# An antibody Fv against the helical flank of an RNA recognition motif

The surface that this antibody covers is one helix of an RNA recognition motif, together with a neighbouring strand and adjoining loop residues. The helix begins with acidic residues and continues as a ridge of leucine, valine and methionine side chains.

Target sequence: MVKIFVGGLRPDVSELDLVMYISLYAQVNTIKVVRDKVTKRCKGYAFLEMASQAEAEKAVSMLNGETFSGQVLNIKISEEPAPAPKPYVKASKPYENRRPRS

Starting antibody: VH: QVELVQSGAEVKKPGESLKISCKGSGYTSPLNVVGWVRQAPGKGLEWMGIILPEESNTRYSPSFQGQVTISADKSISTAYLQWSSLKASDTAMYYCARVPINGPSPFFDYWGQGTLVTVSS VL: DIALTQPASVSGSPGQSITISCTGTSSNVGNGNSVSWYQQHPGKAPKLMIYEVSKRPSGVSNRFSGSKSGNTASLTISGLQAEDEADYYCSSYLPISIRFVFGGGTKLTVL

A model of the two together, with the target as the first chain:
Amino acid sequence: MVKIFVGGLRPDVSELDLVMYISLYAQVNTIKVVRDKVTKRCKGYAFLEMASQAEAEKAVSMLNGETFSGQVLNIKISEEPAPAPKPYVKASKPYENRRPRS
Amino acid sequence: QVELVQSGAEVKKPGESLKISCKGSGYTSPLNVVGWVRQAPGKGLEWMGIILPEESNTRYSPSFQGQVTISADKSISTAYLQWSSLKASDTAMYYCARVPINGPSPFFDYWGQGTLVTVSS
Amino acid sequence: DIALTQPASVSGSPGQSITISCTGTSSNVGNGNSVSWYQQHPGKAPKLMIYEVSKRPSGVSNRFSGSKSGNTASLTISGLQAEDEADYYCSSYLPISIRFVFGGGTKLTVL
């Protein structure tokens, strides 16, 4: 999984609309629209996990600088942060193993 | 295998409320968009709307905006279609279907068996 | 909103090839739109036959093929068989408005 940053989003953006748009060009696995905790409005950006490095590069090349809902998208591959220590011993699965809800 | 199982047939009178369900199973992706499609007796397929159950975001066809409510309960992988006051013209077969988003899209790859709603006085 | 136009009916004999058309506009078919085709037998749910204009899902016979030229998508069924007798619907996706539209449907009769 490769994370991308997607900026240039309107405050009223929906995860559905963004996923339906980006998936036309590249395989999206997860989406997180960053929202204000009180108002629930988008802070102007989202993070997506793409299926591979190739899919992430395709998303950037095809969509960076394109217009979505009247605003210009700013898309780039996110730098991965250094691993942080886990606060607890967890029984939870790795992120990709938690992917499907059946 | 992905499977969509819908609630059973309904016979209702005009003015009554109704909520029908579509339970999904066998999903291999964390994100699954579910659509609702109407087919009046002897007529064609009409797209009603889609929902992303994980976030409860919806998009309606203009023809059905304000006429129905699409909702979901992600904890049981179930989408719903709901009327507050049924009309005789709501008599139709209602299908749910999945729109895959981690591969080629957009289309409807798996369909529920349908729920027949009959509204008559 | 603009529906996709399909012929109401088409007929053919076993072994023949037939084509079902699905005509829209540049905004809903002609501009790179994703087009899909569904087969529906009486009393049954629709089944996906073709997606993204010309791709077949696993388990669909290679007798079914799809194409697009200008504002018209086409489903071609070669080697026509009695089991192909069904209703066929095209659908397109409109990415700007985030909508799906269906054609009116075509009844295929195998004579």
């Amino acid at each position: 999984m490769v994370k991308i940053f997607v900026g240039g989003l309107r405050p009223d953006v929906s995860e559905l609309d963004l996923v339906m748009y980006i998936s036309l060009y590249a395989q999206v696995n997860t989406i997180k629209v960053v929202r204000d905790k009180v108002t629930k409005r988008c802070k102007g950006y989202a993070f997506l996990e793409m299926a591979s490095q190739a899919e992430a590069e395709k998303a950037v090349s095809m969509l960076n600088g394109e217009t979505f809902s009247g605003q210009v998208l700013n898309i780039k591959i996110s730098e991965e942060p250094a691993p942080a220590p886990k606060p607890y011993v967890k029984a939870s699965k790795p992120y990709e193993n938690r992917r499907p809800r059946s | 295998q992905v499977e969509l199982v819908q609630s059973g047939a309904e016979v209702k009178k005009p003015g009554e409320s109704l909520k029908i369900s579509c339970k999904g199973s066998g999903y291999t992706s964390p994100l699954n968009v579910v659509g609702w499609v109407r087919q009046a007796p002897g007529k064609g397929l009409e797209w009603m709307g889609i929902i992303l159950p994980e976030e409860s975001n919806t998009r309606y066809s203009p023809s059905f905006q304000g006429q129905v409510t699409i909702s979901a309960d992600k904890s049981i992988s179930t989408a719903y279609l709901q009327w507050s006051s049924l009309k005789a013209s709501d008599t139709a077969m209602y299908y749910c279907a999945r729109v895959p988003i981690n591969g080629p899209s957009p289309f409807f790859d798996y369909w529920g068996q349908g729920t027949l709603v009959t509204v008559s006085s | 909103d603009i529906a996709l136009t399909q012929p109401a009916s088409v007929s053919g004999s076993p072994g023949q090839s037939i084509t079902i058309s699905c005509t829209g506009t540049s905004s809903n078919v002609g501009n790179g739109n994703s087009v899909s085709w569904y087969q529906q037998h009486p009393g049954k749910a629709p089944k996906l036959m073709i997606y993204e204009v010309s791709k077949r899902p696993s388990g669909v016979s290679n007798r079914f093929s799809g194409s697009k030229s200008g504002n018209t998508a086409s489903l071609t069924i070669s080697g026509l068989q009695a089991e192909d007798e069904a209703d066929y619907y095209c659908s397109s996706y409109l990415p700007i408005s985030i909508r799906f539209v269906f054609g009116g449907g075509t009844k295929l009769t195998v004579l």

Antibody residues are labelled heavy or light, and numbering is sequential along each chain. At the start, heavy CDR2 meets target Ser14 to Asp17, both CDR3 loops gather around target Met20 and Leu24, and heavy CDR1 reaches the strand at target Asn29 and Thr30. All structures and binding effects described here are computed, and none comes from an experiment. Each step alters the parent sequence, meaning the best design up to that point.

## Step 1. Heavy 57, 99 and 101

The heavy chain takes aspartate in place of Asn57, threonine in place of Val99 and phenylalanine in place of Ile101. Asn57 lies against target Ser14, Glu15 and Leu16, hydrogen bonding to the Glu15 side chain and the backbone of Glu15 and Leu16. Val99 grazes target Met20, and Ile101 rests on target Val19.

Predicted binding is far weaker, and the parent stays. No reliable pose emerges, so repulsion between the aspartate and target Glu15 is only one possible cause.

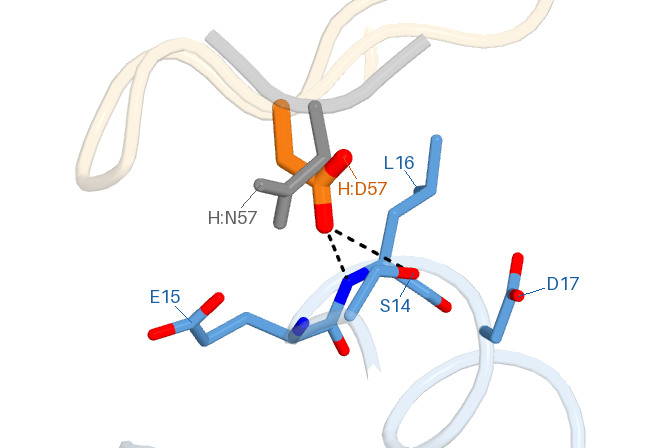
Aspartate (orange) in place of heavy Asn57 (gray), with target Ser14 to Asp17 in blue. In every panel, a dashed line is a polar contact in that particular model; a bond that most other predictions lack is treated as absent in the text.

## Step 2. Heavy 57, light 28 and 98

Glutamine goes in place of the hydrogen-bonding heavy Asn57, aspartate in place of light Asn28, and threonine in place of light Ile98. Asn28 has no lasting target contact, whereas Ile98 touches target Asp17 and Met20.

The variant scores about level with the parent and is not kept. In a shifted pose, glutamine preserves the asparagine's hydrogen bonds, while threonine bonds to target Asp17 and still meets Met20. A longer amide appears acceptable at heavy 57.

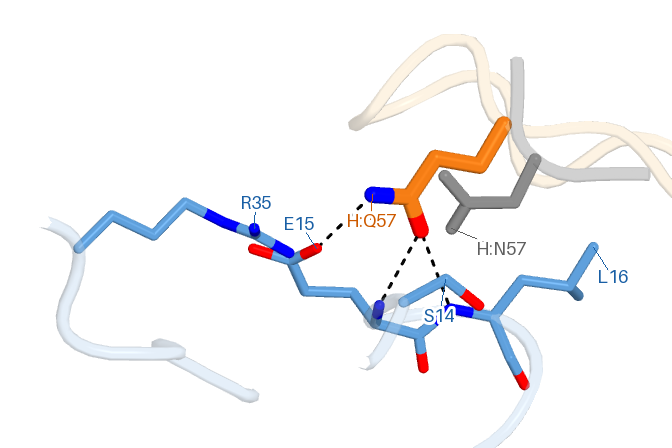
Glutamine in place of heavy Asn57, with target Ser14, Glu15, Leu16 and Arg35.

## Step 3. Heavy 101 and 102, light 93

This step puts alanine in place of heavy Ile101, histidine in place of heavy Asn102 and tryptophan in place of light Tyr93. Ile101 contacts target Val19, Asn102 skims target Gln27 to Asn29, and Tyr93 covers target Met20 and Leu24.

Predicted affinity is much lower, and the changes are dropped. The complex cannot be modelled with confidence, leaving lost packing and added bulk as untested explanations.

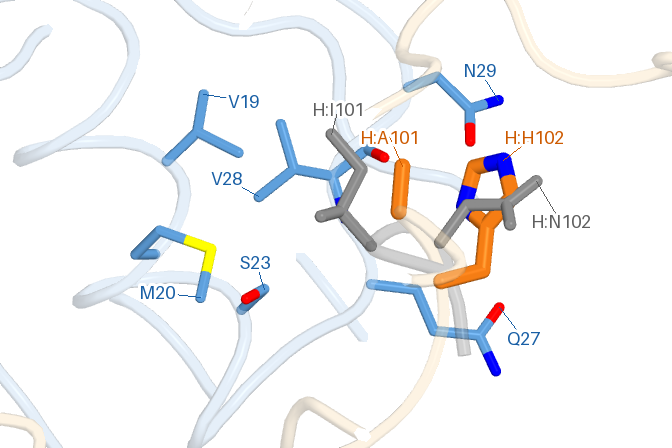
Alanine and histidine in place of heavy Ile101 and Asn102, overlaid on the parent pose near target Val19, Ser23 and Gln27 to Asn29.

## Step 4. Heavy 52

The sole change is tyrosine in place of heavy Leu52, which sits against target Glu15 and Leu16.

The design scores far below the parent and is discarded. It has no dependable pose, but the larger, rigid ring may not fit where leucine meets the start of the helix.

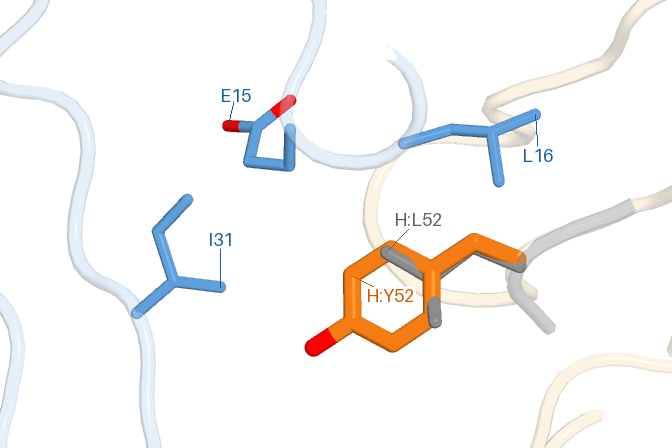
Tyrosine in place of heavy Leu52, overlaid on the parent pose with target Glu15, Leu16 and Ile31.

## Step 5. Heavy 27, light 93 and 95

Glutamine comes in place of heavy Tyr27, phenylalanine in place of light Tyr93 and aspartate in place of light Pro95. Tyr27 lies outside the interface, Tyr93 meets target Met20 and Leu24, and Pro95 brushes Leu24.

Predicted binding is weaker, so the parent stands. The pose moves, with phenylalanine keeping the tyrosine's contacts and aspartate pressing on target Leu24. A charge against leucine could be costly, although its effect is not isolated.

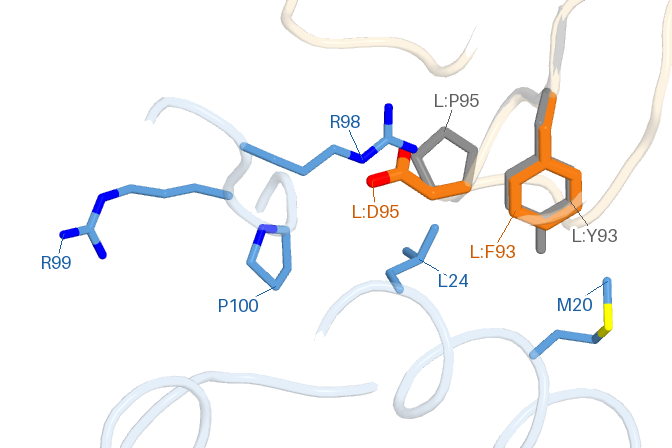
Phenylalanine and aspartate in place of light Tyr93 and Pro95, with the parent overlaid on the new pose near target Met20, Leu24 and Arg98 to Pro100.

## Step 6. Heavy 29 and 99, light 93

Methionine is put in place of both heavy Ser29 and heavy Val99, with valine in place of light Tyr93. Ser29 makes no regular contact, Val99 just reaches target Met20, and Tyr93 lies over target Met20 and Leu24.

The variant is set aside, its predicted affinity being far lower. In the altered pose, heavy Met99 meets target Met20 and light Pro95 meets target Leu24, but light Val93 loses touch with the target. Removing the aromatic cover from the ridge plausibly contributes.

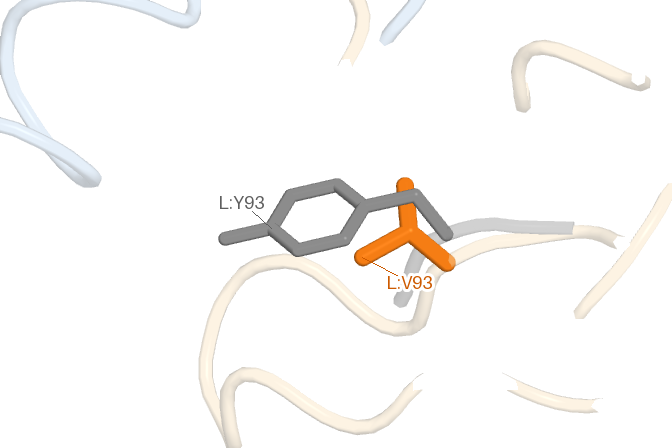
Valine in place of light Tyr93, with the parent overlaid on the new pose and no target residue near enough to draw.

## Step 7. Heavy 51

Asparagine is tried in place of heavy Ile51, a CDR2 residue without persistent target contact.

Predicted binding is much weaker, and isoleucine stays. There is no trustworthy pose, and contacts do not explain the loss. Isoleucine may support the loop from within, positioning heavy Ile50 and Leu52.

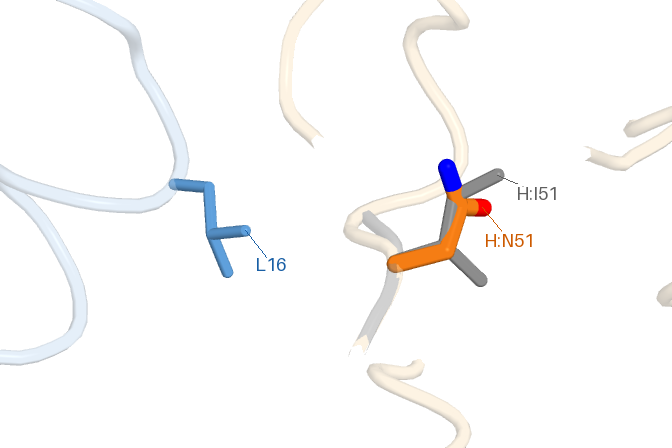
Asparagine in place of heavy Ile51, overlaid on the parent pose with target Leu16.

## Step 8. Heavy 57

Here leucine stands in place of heavy Asn57, the hydrogen-bond partner of target Glu15 and Leu16.

This variant scores far below the parent, which is retained. The pose shifts, and leucine still touches target Ser14, Glu15 and Leu16 but forms no hydrogen bonds. Backbone NH groups in a helix's first turn lack partners within the helix, so covering them with hydrocarbon instead of an amide is probably expensive.

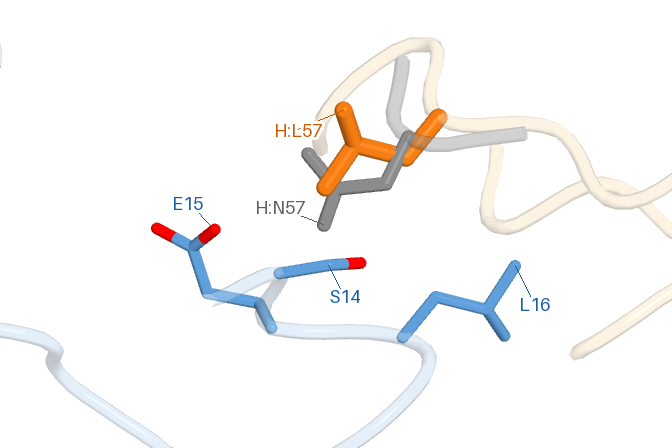
Leucine in place of heavy Asn57, with target Ser14, Glu15 and Leu16.

## Step 9. Heavy 58 and 106, light 94

The changes are alanine in place of heavy Thr58, tyrosine in place of heavy Pro106 and asparagine in place of light Leu94. Thr58 grazes target Leu16, Pro106 rests on target Met20 and Leu24, and Leu94 has no stable contact.

Predicted affinity is higher, and all three changes enter the parent sequence. Tyrosine keeps the proline's packing partners and adds a hydrogen bond to the backbone of target Met20. As the pose adjusts, heavy Leu31 trades target Thr30 for Val28, heavy Val33 leaves target Leu16, and heavy Asn57 leaves target Ser14. Tyrosine's pairing of ring and hydroxyl is an attractive explanation, but the gain belongs to the set.

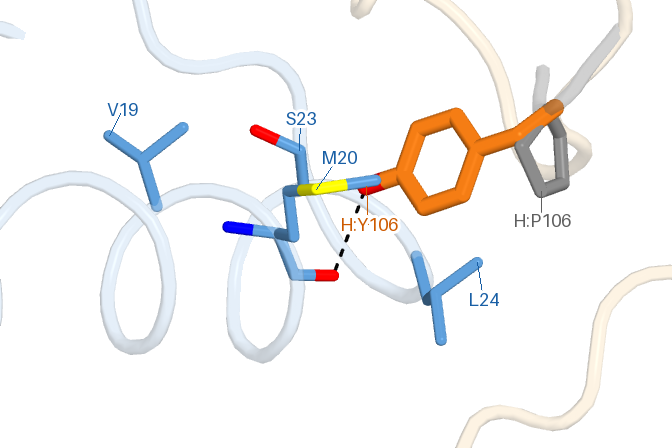
Tyrosine in place of heavy Pro106, with the previous parent overlaid on the new pose beside target Val19, Met20, Ser23 and Leu24.

## Step 10. Heavy 59

Glycine goes in place of heavy Arg59, which forms a salt bridge with target Asp17.

Predicted binding is essentially unchanged, and arginine remains. The bridge disappears and heavy Ile50 parts from target Met20. The shifted pose, however, brings heavy Leu52 to target Val19 and heavy Glu55 to target Ile31, and the heavy Ile101 backbone bonds to target Arg99. Either the bridge is worth little or these contacts compensate.

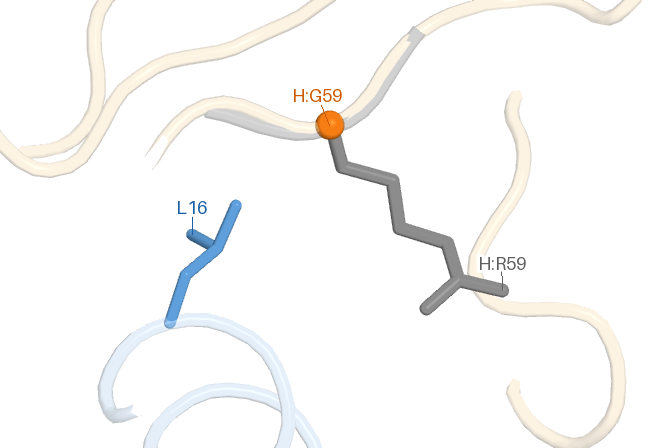
Glycine in place of heavy Arg59, with the parent overlaid on the new pose near target Leu16.

## Step 11. Heavy 26, 27 and 101

The heavy chain receives valine in place of Gly26, asparagine in place of Tyr27 and alanine in place of Ile101. The first two hold no steady contact, and Ile101 now only skims target Val19, Ser23 and Val28.

With much lower predicted affinity, the variant is dropped. The pose moves and alanine grazes target Ser23. So small a contact difference hardly explains the result, which may instead reflect a reshaped heavy CDR1.

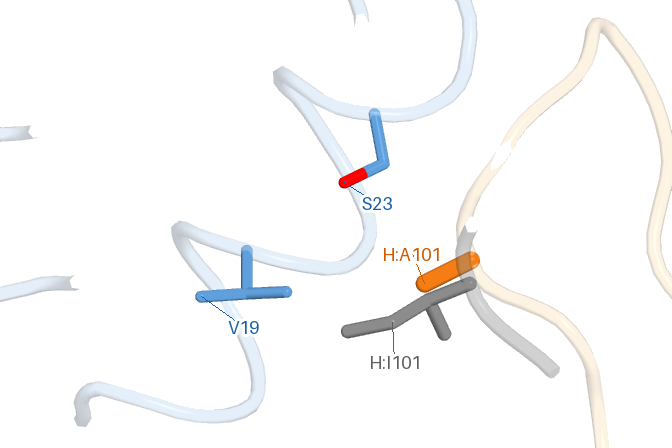
Alanine in place of heavy Ile101, with target Val19 and Ser23.

## Step 12. Heavy 53

Leucine is tried in place of heavy Pro53, a CDR2 residue with no lasting target contact.

The design scores above the parent and replaces it. Leucine also stays off the target, but the pose shifts: heavy Val33 regains target Leu16, heavy Asn57 regains target Ser14, and heavy Tyr106 adds a hydrogen bond to the backbone of target Leu24. Releasing proline's backbone constraint may let the antibody seat more closely.

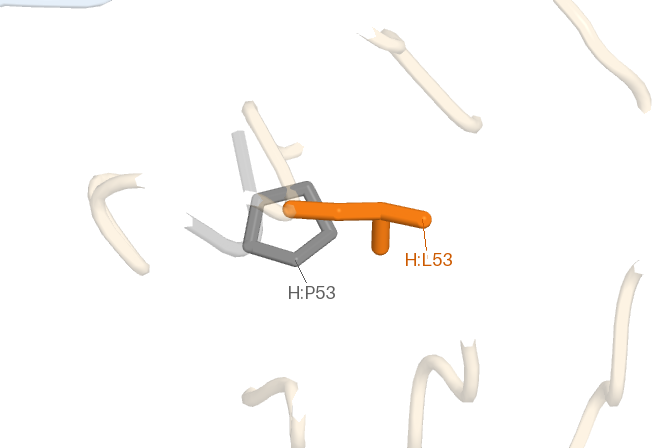
Leucine in place of heavy Pro53, with no target residue near enough to draw.

## Step 13. Heavy 57

This step sets tyrosine in place of heavy Asn57, which touches target Ser14 and hydrogen bonds to Glu15 and Leu16.

Predicted binding is weaker, and asparagine is kept. The ring meets target Ser14 and Glu15 without hydrogen bonding, and heavy Tyr106 loses its bond to target Leu24. Heavy Asn102 gains contacts with target Ser23, Gln27 and Val28, apparently too little to offset the missing amide.

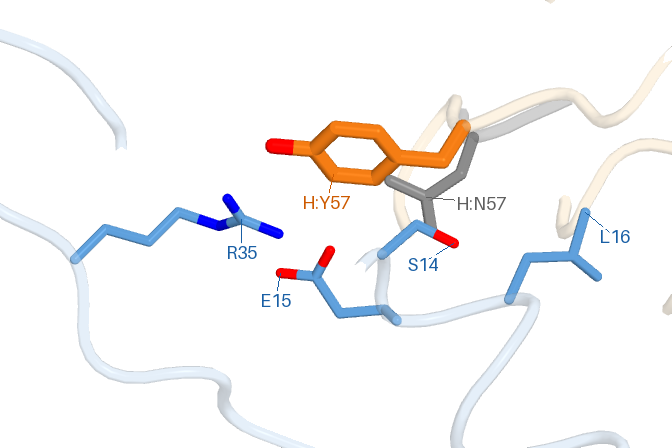
Tyrosine in place of heavy Asn57, with target Ser14, Glu15, Leu16 and Arg35.

## Step 14. Heavy 50 and 55, light 93

Aspartate comes in place of heavy Ile50, phenylalanine in place of heavy Glu55 and arginine in place of light Tyr93. Ile50 contacts target Leu16 and Met20, Glu55 lies against the similarly charged target Glu15, and Tyr93 touches target Met20.

The result scores far below the parent and goes no further. In a changed pose, phenylalanine meets target Glu15 and Ile31, aspartate scarcely reaches Leu16 and Met20, and arginine lies on Leu24 instead of Met20. Putting charges along the hydrophobic ridge probably outweighs any relief of repulsion.

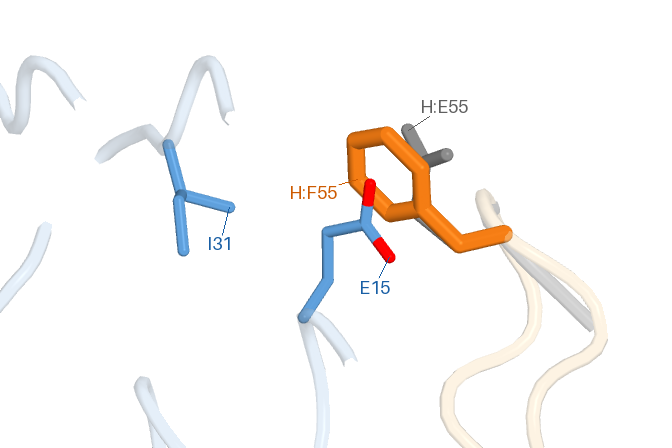
Phenylalanine in place of heavy Glu55, with the parent overlaid on the new pose beside target Glu15 and Ile31.

## Step 15. Heavy 31, 57 and 105

The heavy chain carries threonine in place of Leu31, aspartate in place of Asn57 and isoleucine in place of Ser105. Leu31 nestles among target Val19, Val28 and Asn29, Asn57 bonds to the start of the helix, and Ser105 brushes target Leu24.

Predicted affinity is far lower, leaving the parent as it is. Threonine bonds to the backbone of target Asn29 but loses the leucine's packing, and isoleucine finds no steady partner. Aspartate keeps the backbone hydrogen bonds and bonds to target Ser14, yet brings negative charge beside Glu15. Repulsion and lost packing may both matter.

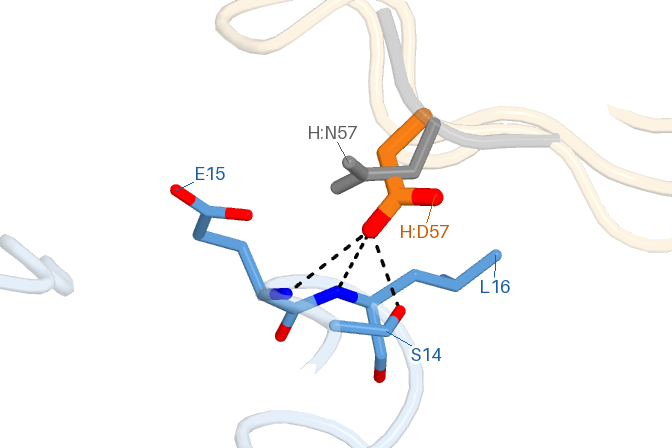
Aspartate in place of heavy Asn57, with the parent overlaid on the new pose beside target Ser14, Glu15 and Leu16.

## Step 16. Heavy 103

Threonine is put in place of heavy Gly103, which lightly touches target Ser23 and Leu24.

Predicted affinity is about the same, and the change is not adopted. The backbones of heavy Thr103 and Asn102 now hydrogen bond to target Ser23, while heavy Leu31 exchanges target Val28 for Thr30. Such bonds may do little more than replace those made with water.

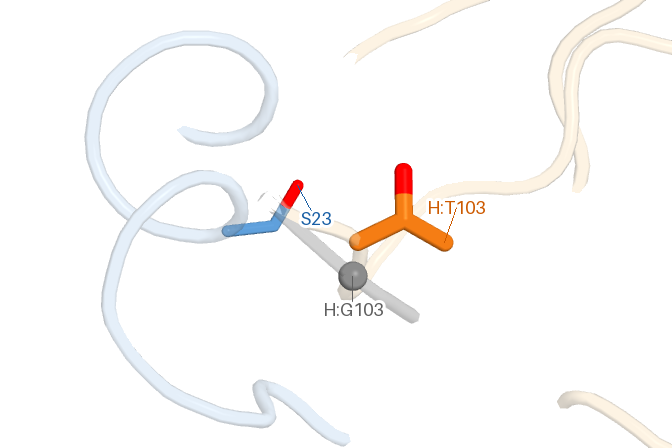
Threonine in place of heavy Gly103, with target Ser23.

## What the target asks of a binder

The best design is the parent sequence established in step 12, whose predicted binding is far stronger than that of the starting antibody. It carries heavy Leu53, Ala58 and Tyr106 with light Asn94, and its interface is modelled with confidence.

Final antibody: VH: QVELVQSGAEVKKPGESLKISCKGSGYTSPLNVVGWVRQAPGKGLEWMGIILLEESNARYSPSFQGQVTISADKSISTAYLQWSSLKASDTAMYYCARVPINGPSYFFDYWGQGTLVTVSS VL: DIALTQPASVSGSPGQSITISCTGTSSNVGNGNSVSWYQQHPGKAPKLMIYEVSKRPSGVSNRFSGSKSGNTASLTISGLQAEDEADYYCSSYNPISIRFVFGGGTKLTVL

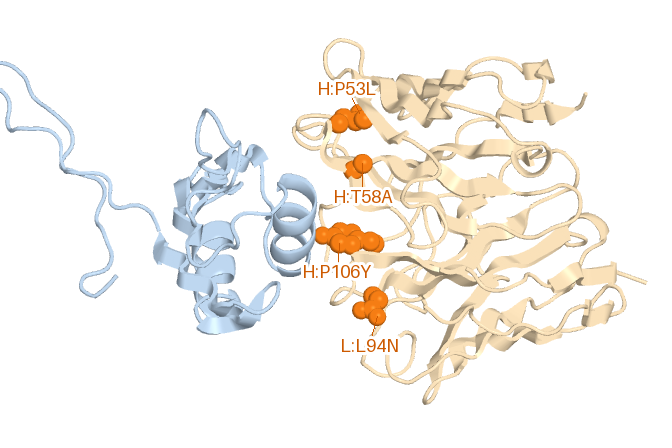
The final complex, with the target pale blue, the antibody pale orange and side chains that differ from the start as orange spheres.

The predictions favor uncharged, largely hydrophobic cover for the target's ridge. Heavy Val33, Ile50 and Leu52 surround target Leu16, and heavy Leu31 meets target Val19 and Val28. Light Tyr93 and Phe100 lie on target Met20, while heavy Tyr106 both covers target Met20 and Leu24 and bonds to their backbone.

At the acidic start of the helix, they favor a neutral amide at heavy 57. Asparagine serves, glutamine appears tolerated, leucine and tyrosine each weaken predicted binding, and both combinations containing aspartate there score poorly. The heavy Arg59 salt bridge seems dispensable, and extra hydrogen bonds to target Ser23 bring no evident gain.

Residues behind the interface also count, with isoleucine favored over asparagine at heavy 51 and leucine over proline at heavy 53. The predictions argue against tyrosine at heavy 52 and, less certainly because the changes come in groups, against charges along the ridge or smaller side chains at heavy 31, heavy 101 and light 93.